# Designing a minibinder against a Bacillales aspartyl protease

The surface covered by this binder was a patch of strands and loops, edged by a short helix, on an aspartyl protease from Bacillales. It offered aromatic and aliphatic side chains for packing, with charged groups and exposed backbone around them. The binder was a helical protein of 91 residues that laid its first helix across the patch.

Target sequence: MQIEYAHNLLQTSMTICYKGRSLTIGNLVIDTGAAHSLLSSDIVSEIGIKFENGDKLVRSFGIGGEEYSFQKQVEQIQLGSLVINDIRMDFGIFHDDINHINGLIGLDILKGGNMIIDLQQMQMYPASSA

Starting binder sequence: NNVDINDVDDQNRFFKLYSLLHRYRPAFEGSPAVQELLDSPLDVKIMAELMKEHPDEFVSALSKLKKEEKSLSKKEKELLSFFIEYIKSLQ

A model of the two together, with the target as the first chain:
Amino acid sequence: MQIEYAHNLLQTSMTICYKGRSLTIGNLVIDTGAAHSLLSSDIVSEIGIKFENGDKLVRSFGIGGEEYSFQKQVEQIQLGSLVINDIRMDFGIFHDDINHINGLIGLDILKGGNMIIDLQQMQMYPASSA
Amino acid sequence: NNVDINDVDDQNRFFKLYSLLHRYRPAFEGSPAVQELLDSPLDVKIMAELMKEHPDEFVSALSKLKKEEKSLSKKEKELLSFFIEYIKSLQ
């Protein structure tokens, strides 16, 4: 799949499926320095992914300091040809800024999916598809 | 305002508030009930009970943050206004 260099960040899109509904989320930063992926809770609320009392709360640490996210199991994510079923994803608040970032794709997906990031071709794909 | 702690949209607003207050935790060093909320697990019932028990402290703290913090987005200011009105309705 194509990846883009925008606002000094590698970015791409991912499709998420939850309880029979799908959403493609753009402006996701490819972040090899992040152990866990994190998606904007605001954007995914469109397909019913919302905090509910009793959800597991996950504390994460980033450039802006301490952040909190809630965790949900979703039926599927699609990142190009990579398909992962029944995955637990973290959803949190991304503050309004100039870059309009909707989330981070971290090592849980990148390493777990054996992703190849080709900066010459500006493409990303699982090693199994190479 | 007609908040229902069993409603998913209201629970999601409580999550957003919890996250916002943690980001600005140093602003609440003089607000013991706010600090107790931040030291508690995220539980909508606990949050609502603390707000009901200490309404003036929460209204004052949220109003001060809304007025003084320059980096708040429009959505964050609206969230603070929502909870200020909710807490006043508990009195």

All structures and effects on binding here were a computer model's estimates, and none was measured. Each variant was made from, and compared with, the best design so far, called the reference.

## 1. Gln11 to Met

Following the mutation of binder Gln11 to Met, predicted binding was reduced. Gln11, in the first helix, had packed against target Glu52 and Asn53 and hydrogen-bonded to the Asn53 backbone. Methionine has similar reach but no amide to make that bond, which may explain why the variant could not be placed reliably on the target.

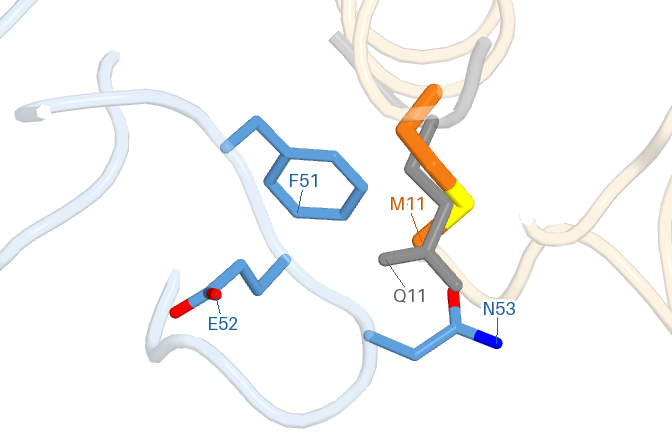
Gln11 to Met near target Phe51, Glu52 and Asn53, with the old side chain gray, the new one orange and target residues blue. In every panel, a dashed line is a polar contact in that particular model; the discussion ignores those that don't recur across predictions.

## 2. Phe15 to Val

The Phe15 to Val variant was predicted to be a much weaker binder than the reference. From the first helix, Phe15 had nestled among target Phe51, Leu57, Tyr68, Ser69, Phe70 and Ile93. No dependable binding position emerged with valine, which was probably too short to fill this largely hydrophobic site.

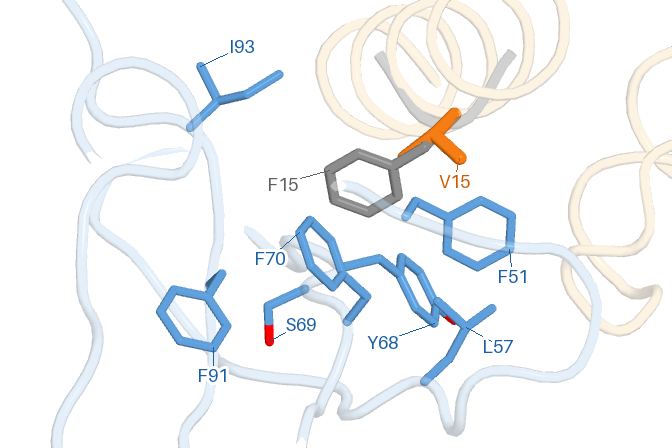
Phe15 to Val among target Phe51, Leu57, Tyr68, Phe70 and Ile93.

## 3. Leu42 to Phe

The Leu42 to Phe variant, set against the reference, was a weaker binder in the model. Both side chains reached from a binder loop to target Phe51 and Leu57. However, binder Val44 lost its backbone hydrogen bond and packing with target Asn53, and binder Phe15 lost target Ile93. The bulkier ring may have nudged its neighbors out of place.

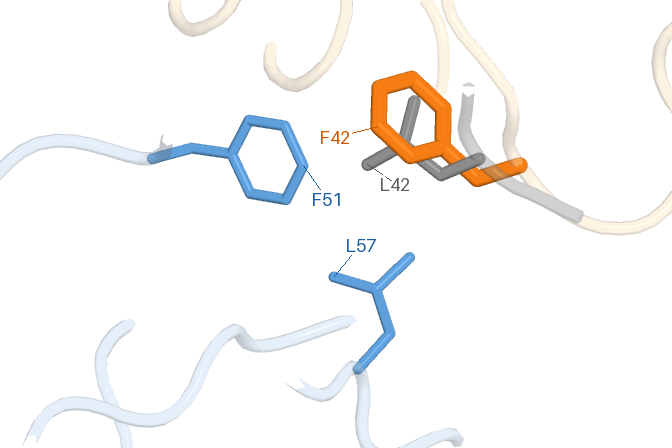
Leu42 to Phe beside target Phe51 and Leu57.

## 4. His22 to Tyr

Changing His22 to Tyr kept predicted affinity about the same. This first-helix residue still lay against target Tyr68, and tyrosine added packing and a hydrogen bond with target Glu66. Losses elsewhere may have offset the gain: binder Phe15, Lys16 and Ser73 parted from target Leu57, Ile93 and Asp96, respectively.

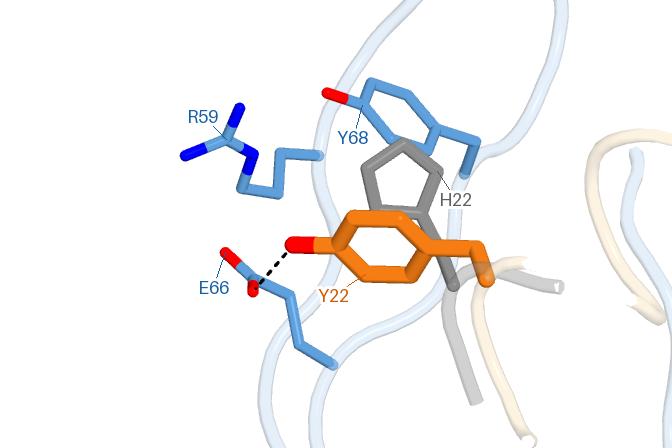
His22 to Tyr near target Arg59, Glu66 and Tyr68.

## 5. Gln11 to Ile

When Gln11 to Ile was introduced into the reference, modelled binding was weakened. As with methionine, the complex was too uncertain for its contacts to be read. Neither hydrophobic side chain could hydrogen-bond to the backbone of target Asn53, suggesting that this position needed a polar tip.

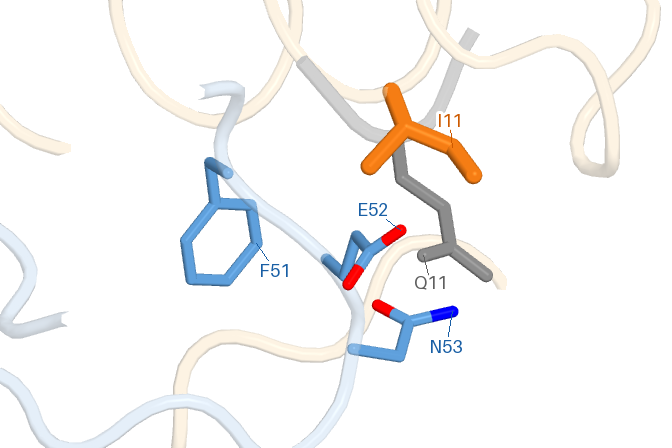
Gln11 to Ile near target Phe51, Glu52 and Asn53.

## 6. Glu76 to Asp

For the Glu76 to Asp variant, the computed strength of binding stayed roughly level. Glu76, in the fifth helix, had hydrogen-bonded to target His95. Aspartate, one carbon shorter, made no lasting contact, so that bond appeared dispensable.

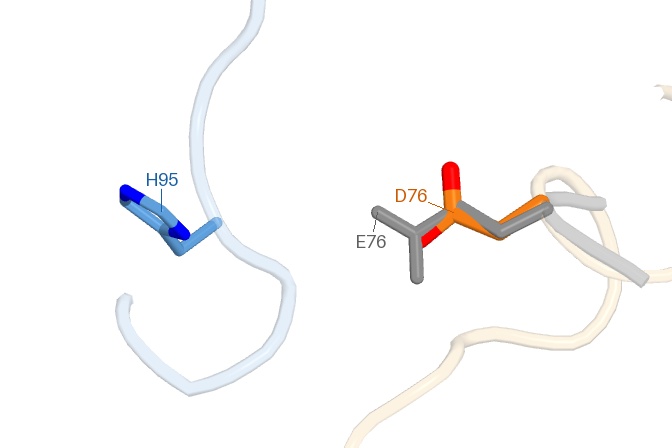
Glu76 to Asp near target His95.

## 7. Gln11 to Gly and Ser73 to Glu

Following the mutations Gln11 to Gly and Ser73 to Glu, predicted binding was reduced, and the binder's placement became uncertain. Glycine removed the amide that had bonded to target Asn53, and it tends to destabilize helices. Glutamate put a negative charge in a loop where serine had touched target Asp96. The earlier variants made position 11 a suspect, but either mutation could have contributed.

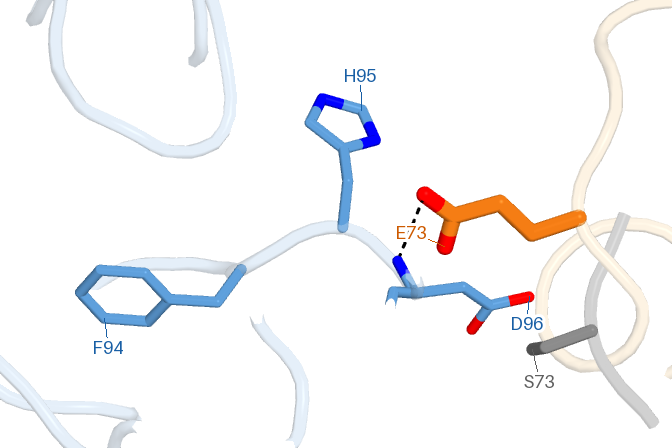
Ser73 to Glu near target Phe94, His95 and Asp96.

## 8. His22 to Thr

The His22 to Thr variant was predicted to bind much like the reference. Threonine kept the packing against target Tyr68 and added target Glu66, while binder Ser73 lost target Asp96. An aromatic ring seemed unnecessary at position 22.

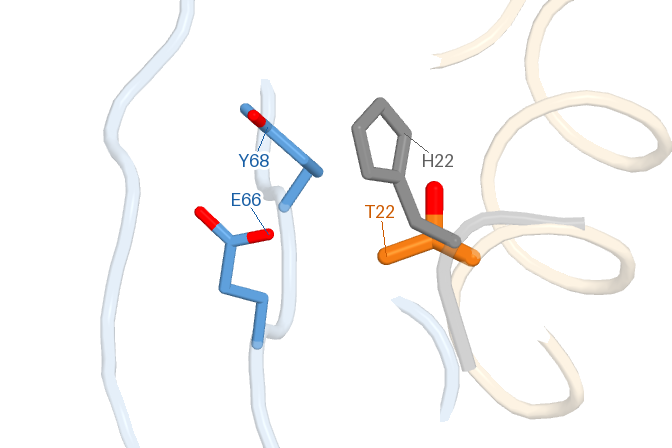
His22 to Thr beside target Glu66 and Tyr68.

## 9. Leu42 to Arg and Lys75 to Arg

The variant carrying Leu42 to Arg and Lys75 to Arg, set against the reference, was a far weaker binder in the model. It found no reliable position on the target. Leu42 had rested on target Phe51 and Leu57, whereas Lys75, in the fifth helix, had only grazed target Asp42. A charge against those hydrophobic residues was the likelier cause, although neither mutation was tested alone.

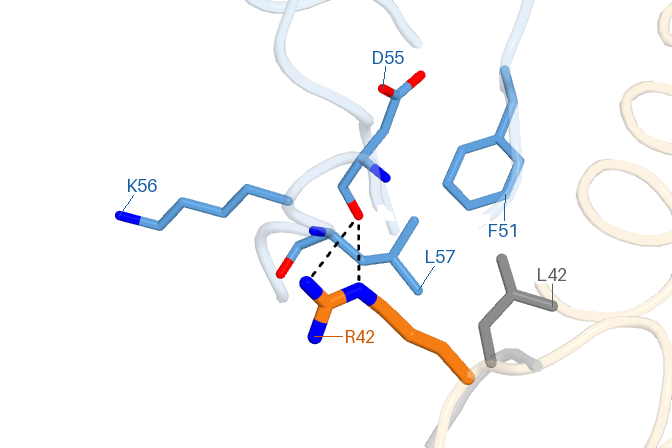
Leu42 to Arg near target Phe51, Asp55, Lys56 and Leu57.

## 10. Ser73 to Lys

Changing Ser73 to Lys left predicted affinity essentially unchanged. Serine had touched target Asp96; lysine instead packed against target His95 and Asp97 and formed a salt bridge with the latter. Binder Phe15 meanwhile lost target Ile93. The positive charge suited this acidic loop, but exposed salt bridges often add little because water competes for both partners.

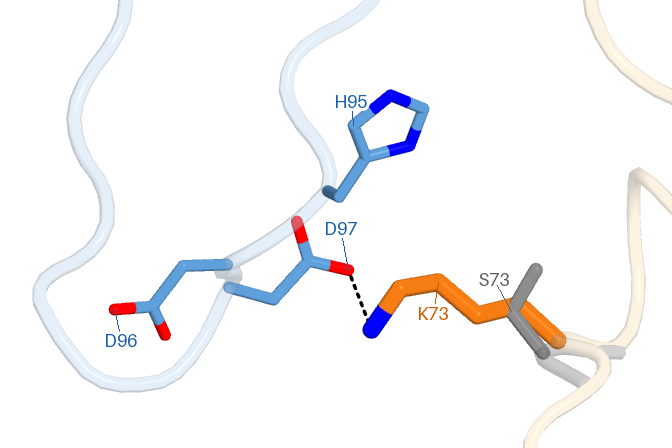
Ser73 to Lys near target His95, Asp96 and Asp97.

## 11. His22 to Asn

When His22 to Asn was introduced into the reference, modelled binding was improved. Histidine had packed against target Tyr68, whereas asparagine only brushed it and target Glu66, and binder Ser73 lost target Asp96. These contacts did not explain the gain. The variant became the new reference.

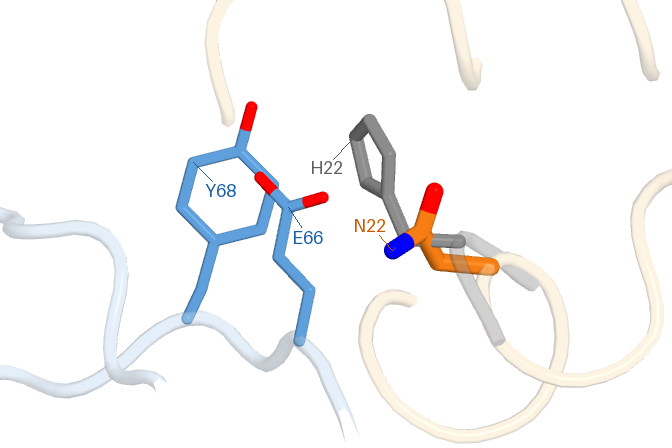
His22 to Asn beside target Glu66 and Tyr68.

## 12. Arg23 to His

For the Arg23 to His variant, the computed strength of binding grew. Arginine, in the first helix, had packed against and hydrogen-bonded to target His95. Histidine kept the packing and bonded to target Asp96 instead. One turn away, binder Ser19 gained packing with target Ile93 and hydrogen bonds to target His95, including one through the backbone. The more compact side chain may have let the helix settle against this loop. His23 joined Asn22 in the reference.

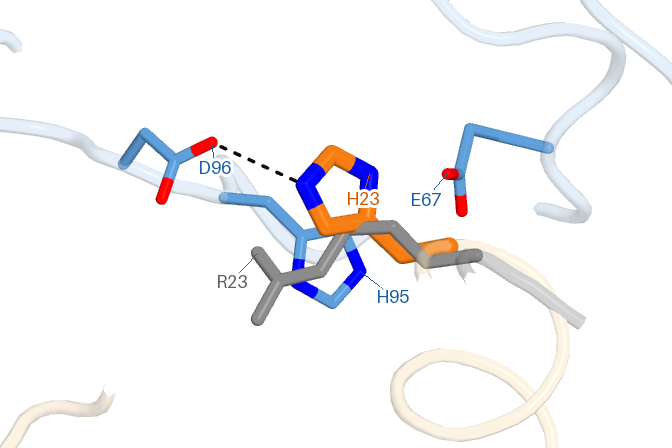
Arg23 to His near target Glu67, His95 and Asp96.

## 13. Glu76 to Gln and Glu85 to Asp

Following the mutations Glu76 to Gln and Glu85 to Asp, both in the fifth helix, predicted binding was practically unaltered. Position 76 skimmed target His95 before and after, and position 85 had no steady partner. Binder His23 lost its hydrogen bond to target Asp96, suggesting that this bond was not essential.

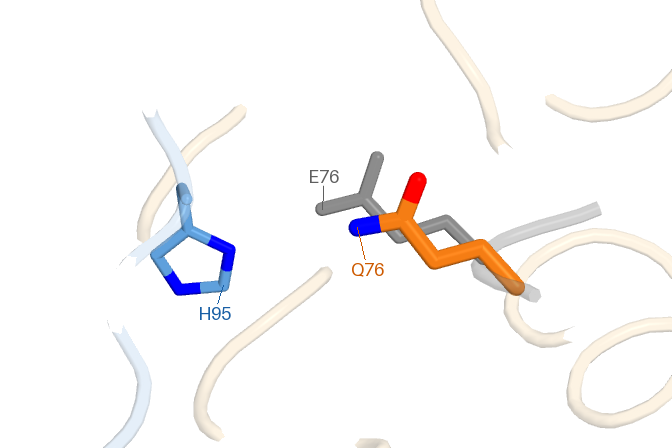
Glu76 to Gln near target His95.

## 14. Ala27 to Lys

The Ala27 to Lys variant was expected to bind about as well as the reference. Although it belonged to the first helix, position 27 made no persistent target contact with either side chain, so the added charge presumably met only solvent.

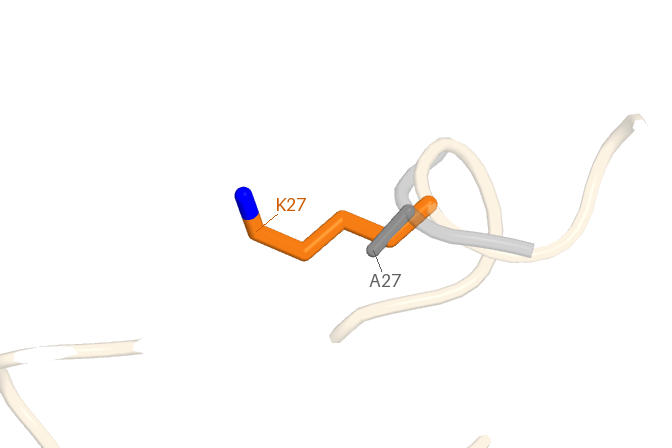
Ala27 to Lys, with no target residue close enough to be drawn.

## 15. Phe15 to Leu and Ser19 to Asp

The variant carrying Phe15 to Leu and Ser19 to Asp, set against the reference, was a much weaker binder in the model. No trustworthy complex emerged. Leucine removed the ring that had packed against target Phe51, Tyr68, Ser69, Phe70 and Ile93. Aspartate replaced a serine hydrogen-bonded to target Glu67 and His95, risking repulsion from Glu67. Either change could have been responsible.

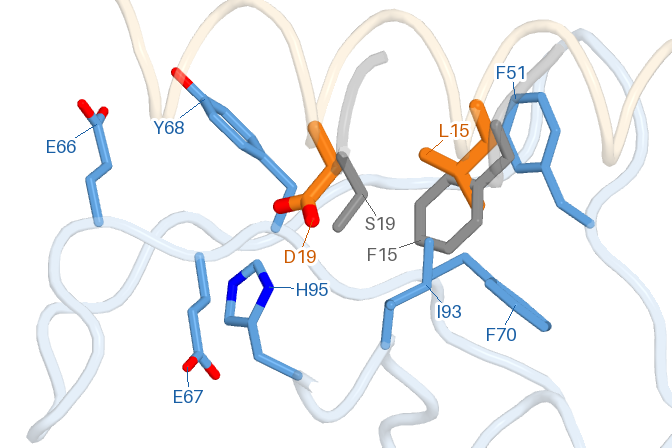
Phe15 to Leu and Ser19 to Asp near target Phe51, Glu67, Tyr68, Phe70, Ile93 and His95.

## 16. Leu37 to Ala and Lys45 to Phe

Changing Leu37 to Ala and Lys45 to Phe raised predicted affinity. Position 37, in the second helix, had no steady target contact either way. In the third helix, Phe45 packed against target Asn53, which lysine had not held.

Elsewhere, binder Phe15 and Tyr18 gained target Leu57, and binder Lys16 regained target Ile93. Binder Phe15 lost target Tyr68, binder Ser19 lost target Ile93, and binder Asn22 lost a hydrogen bond to the target's Glu66 backbone. The new ring plausibly helped by extending the covered surface, but its effect could not be separated from that of Ala37. Both mutations were carried forward.

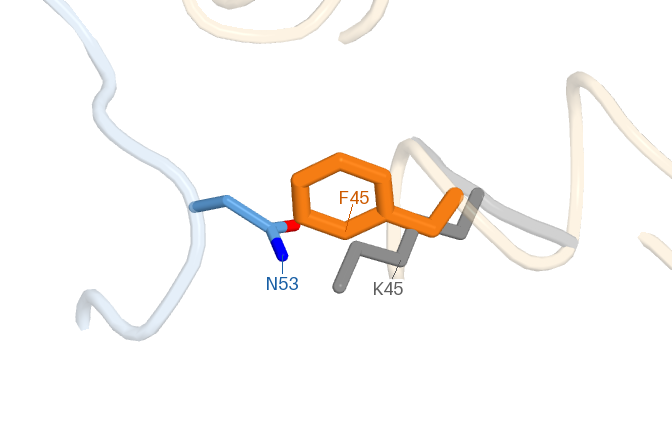
Lys45 to Phe beside target Asn53.

## 17. Leu20 to Phe and Asp43 to His

When Leu20 to Phe and Asp43 to His were introduced into the reference, modelled binding was greatly weakened. Leu20, in the first helix, had packed against target His95, which phenylalanine scarcely reached. In the loop, His43 lost aspartate's faint contact with target Asn53.

Binder Lys16, Tyr18 and Leu42 parted from target Ile93, Leu57 and Phe51, respectively, although binder Ser19 picked up Ile93 and binder Val44 picked up Phe51. The interface appeared to have shifted, and neither mutation could be singled out.

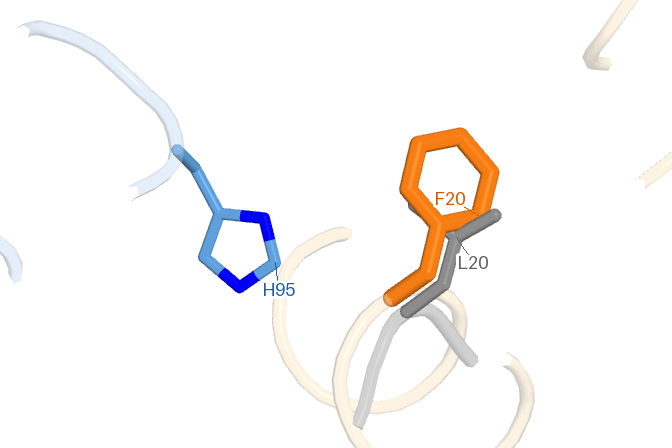
Leu20 to Phe near target His95.

## 18. Asp43 to Leu

For the Asp43 to Leu variant, the computed strength of binding shrank sharply. Aspartate had only grazed target Asn53, and leucine made no steady contact. Yet binder Tyr18 and Leu42 again lost target Leu57 and Phe51, and binder Val44 lost its backbone hydrogen bond to target Asn53, while binder Ser19 gained target Ile93.

Aspartate often caps the start of a helix, and Asp43 sat just before the third. It may therefore have held its neighbors in position, a role that would also fit the result with histidine.

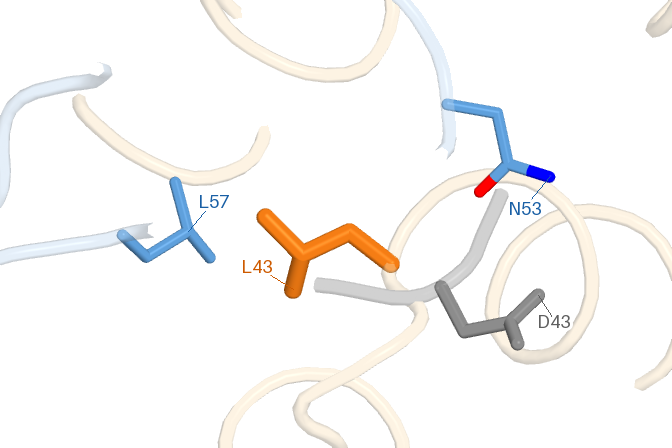
Asp43 to Leu near target Asn53 and Leu57.

## 19. Glu85 to Asp

Following the mutation of Glu85 to Asp alone, predicted binding was essentially unaltered. Neither acidic side chain engaged the target from the fifth helix. Binder Phe15 recovered its contact with target Tyr68, without evident benefit.

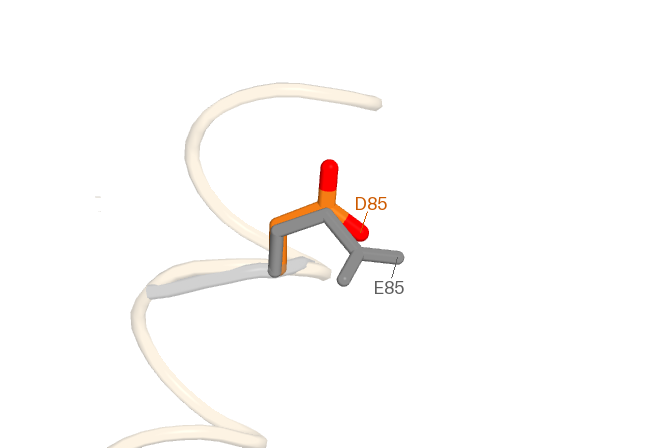
Glu85 to Asp, with no target residue close enough to be drawn.

## The resulting design

The best design was variant 16, carrying His22 to Asn, Arg23 to His, Leu37 to Ala and Lys45 to Phe. It was predicted to bind far better than the starting design, with a confidently modelled interface.

Final binder sequence: NNVDINDVDDQNRFFKLYSLLNHYRPAFEGSPAVQEALDSPLDVFIMAELMKEHPDEFVSALSKLKKEEKSLSKKEKELLSFFIEYIKSLQ

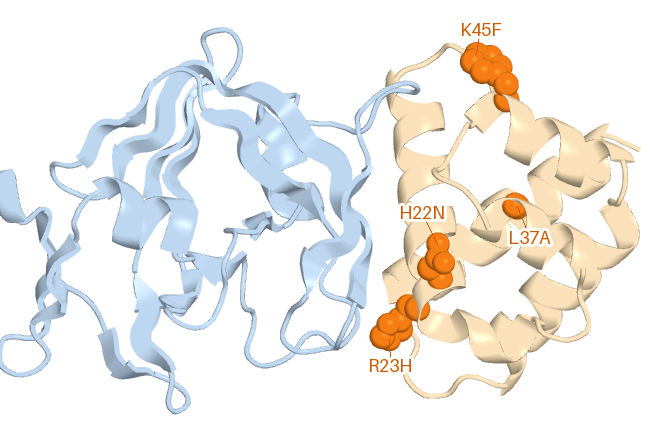
The whole final complex, with the target pale blue, the binder pale orange and side chains that differ from the start as orange spheres.

## What this target wants from a binder

The predictions favored a large aromatic side chain at binder position 15, among target Phe51, Leu57, Phe70 and Ile93, with binder Leu42 alongside. They also favored Gln11, whose amide reached the backbone of target Asn53, and Asp43, which probably supported the loop presenting Leu42 and Val44. Binder Asp9 and Lys16 formed salt bridges with target Lys50 and Asp42, and binder Asn12 bonded to the target's Phe51 backbone, but these were never varied.

Further along the first helix, the predictions favored Asn22 beside target Tyr68 and His23 against target His95, with binder Ser19 hydrogen-bonding nearby. Phe45 against target Asn53 was favored in combination with Ala37. The substitutions tried at binder positions 27, 76 and 85, and lysine at 73, made little difference.

The changes to avoid, according to the model, were shrinking Phe15, stripping the amide from Gln11, replacing Asp43 with a hydrophobic residue, and putting extra bulk or, probably, charge at position 42. An added contact did not guarantee better predicted binding, and a residue that hardly met the target could still matter greatly.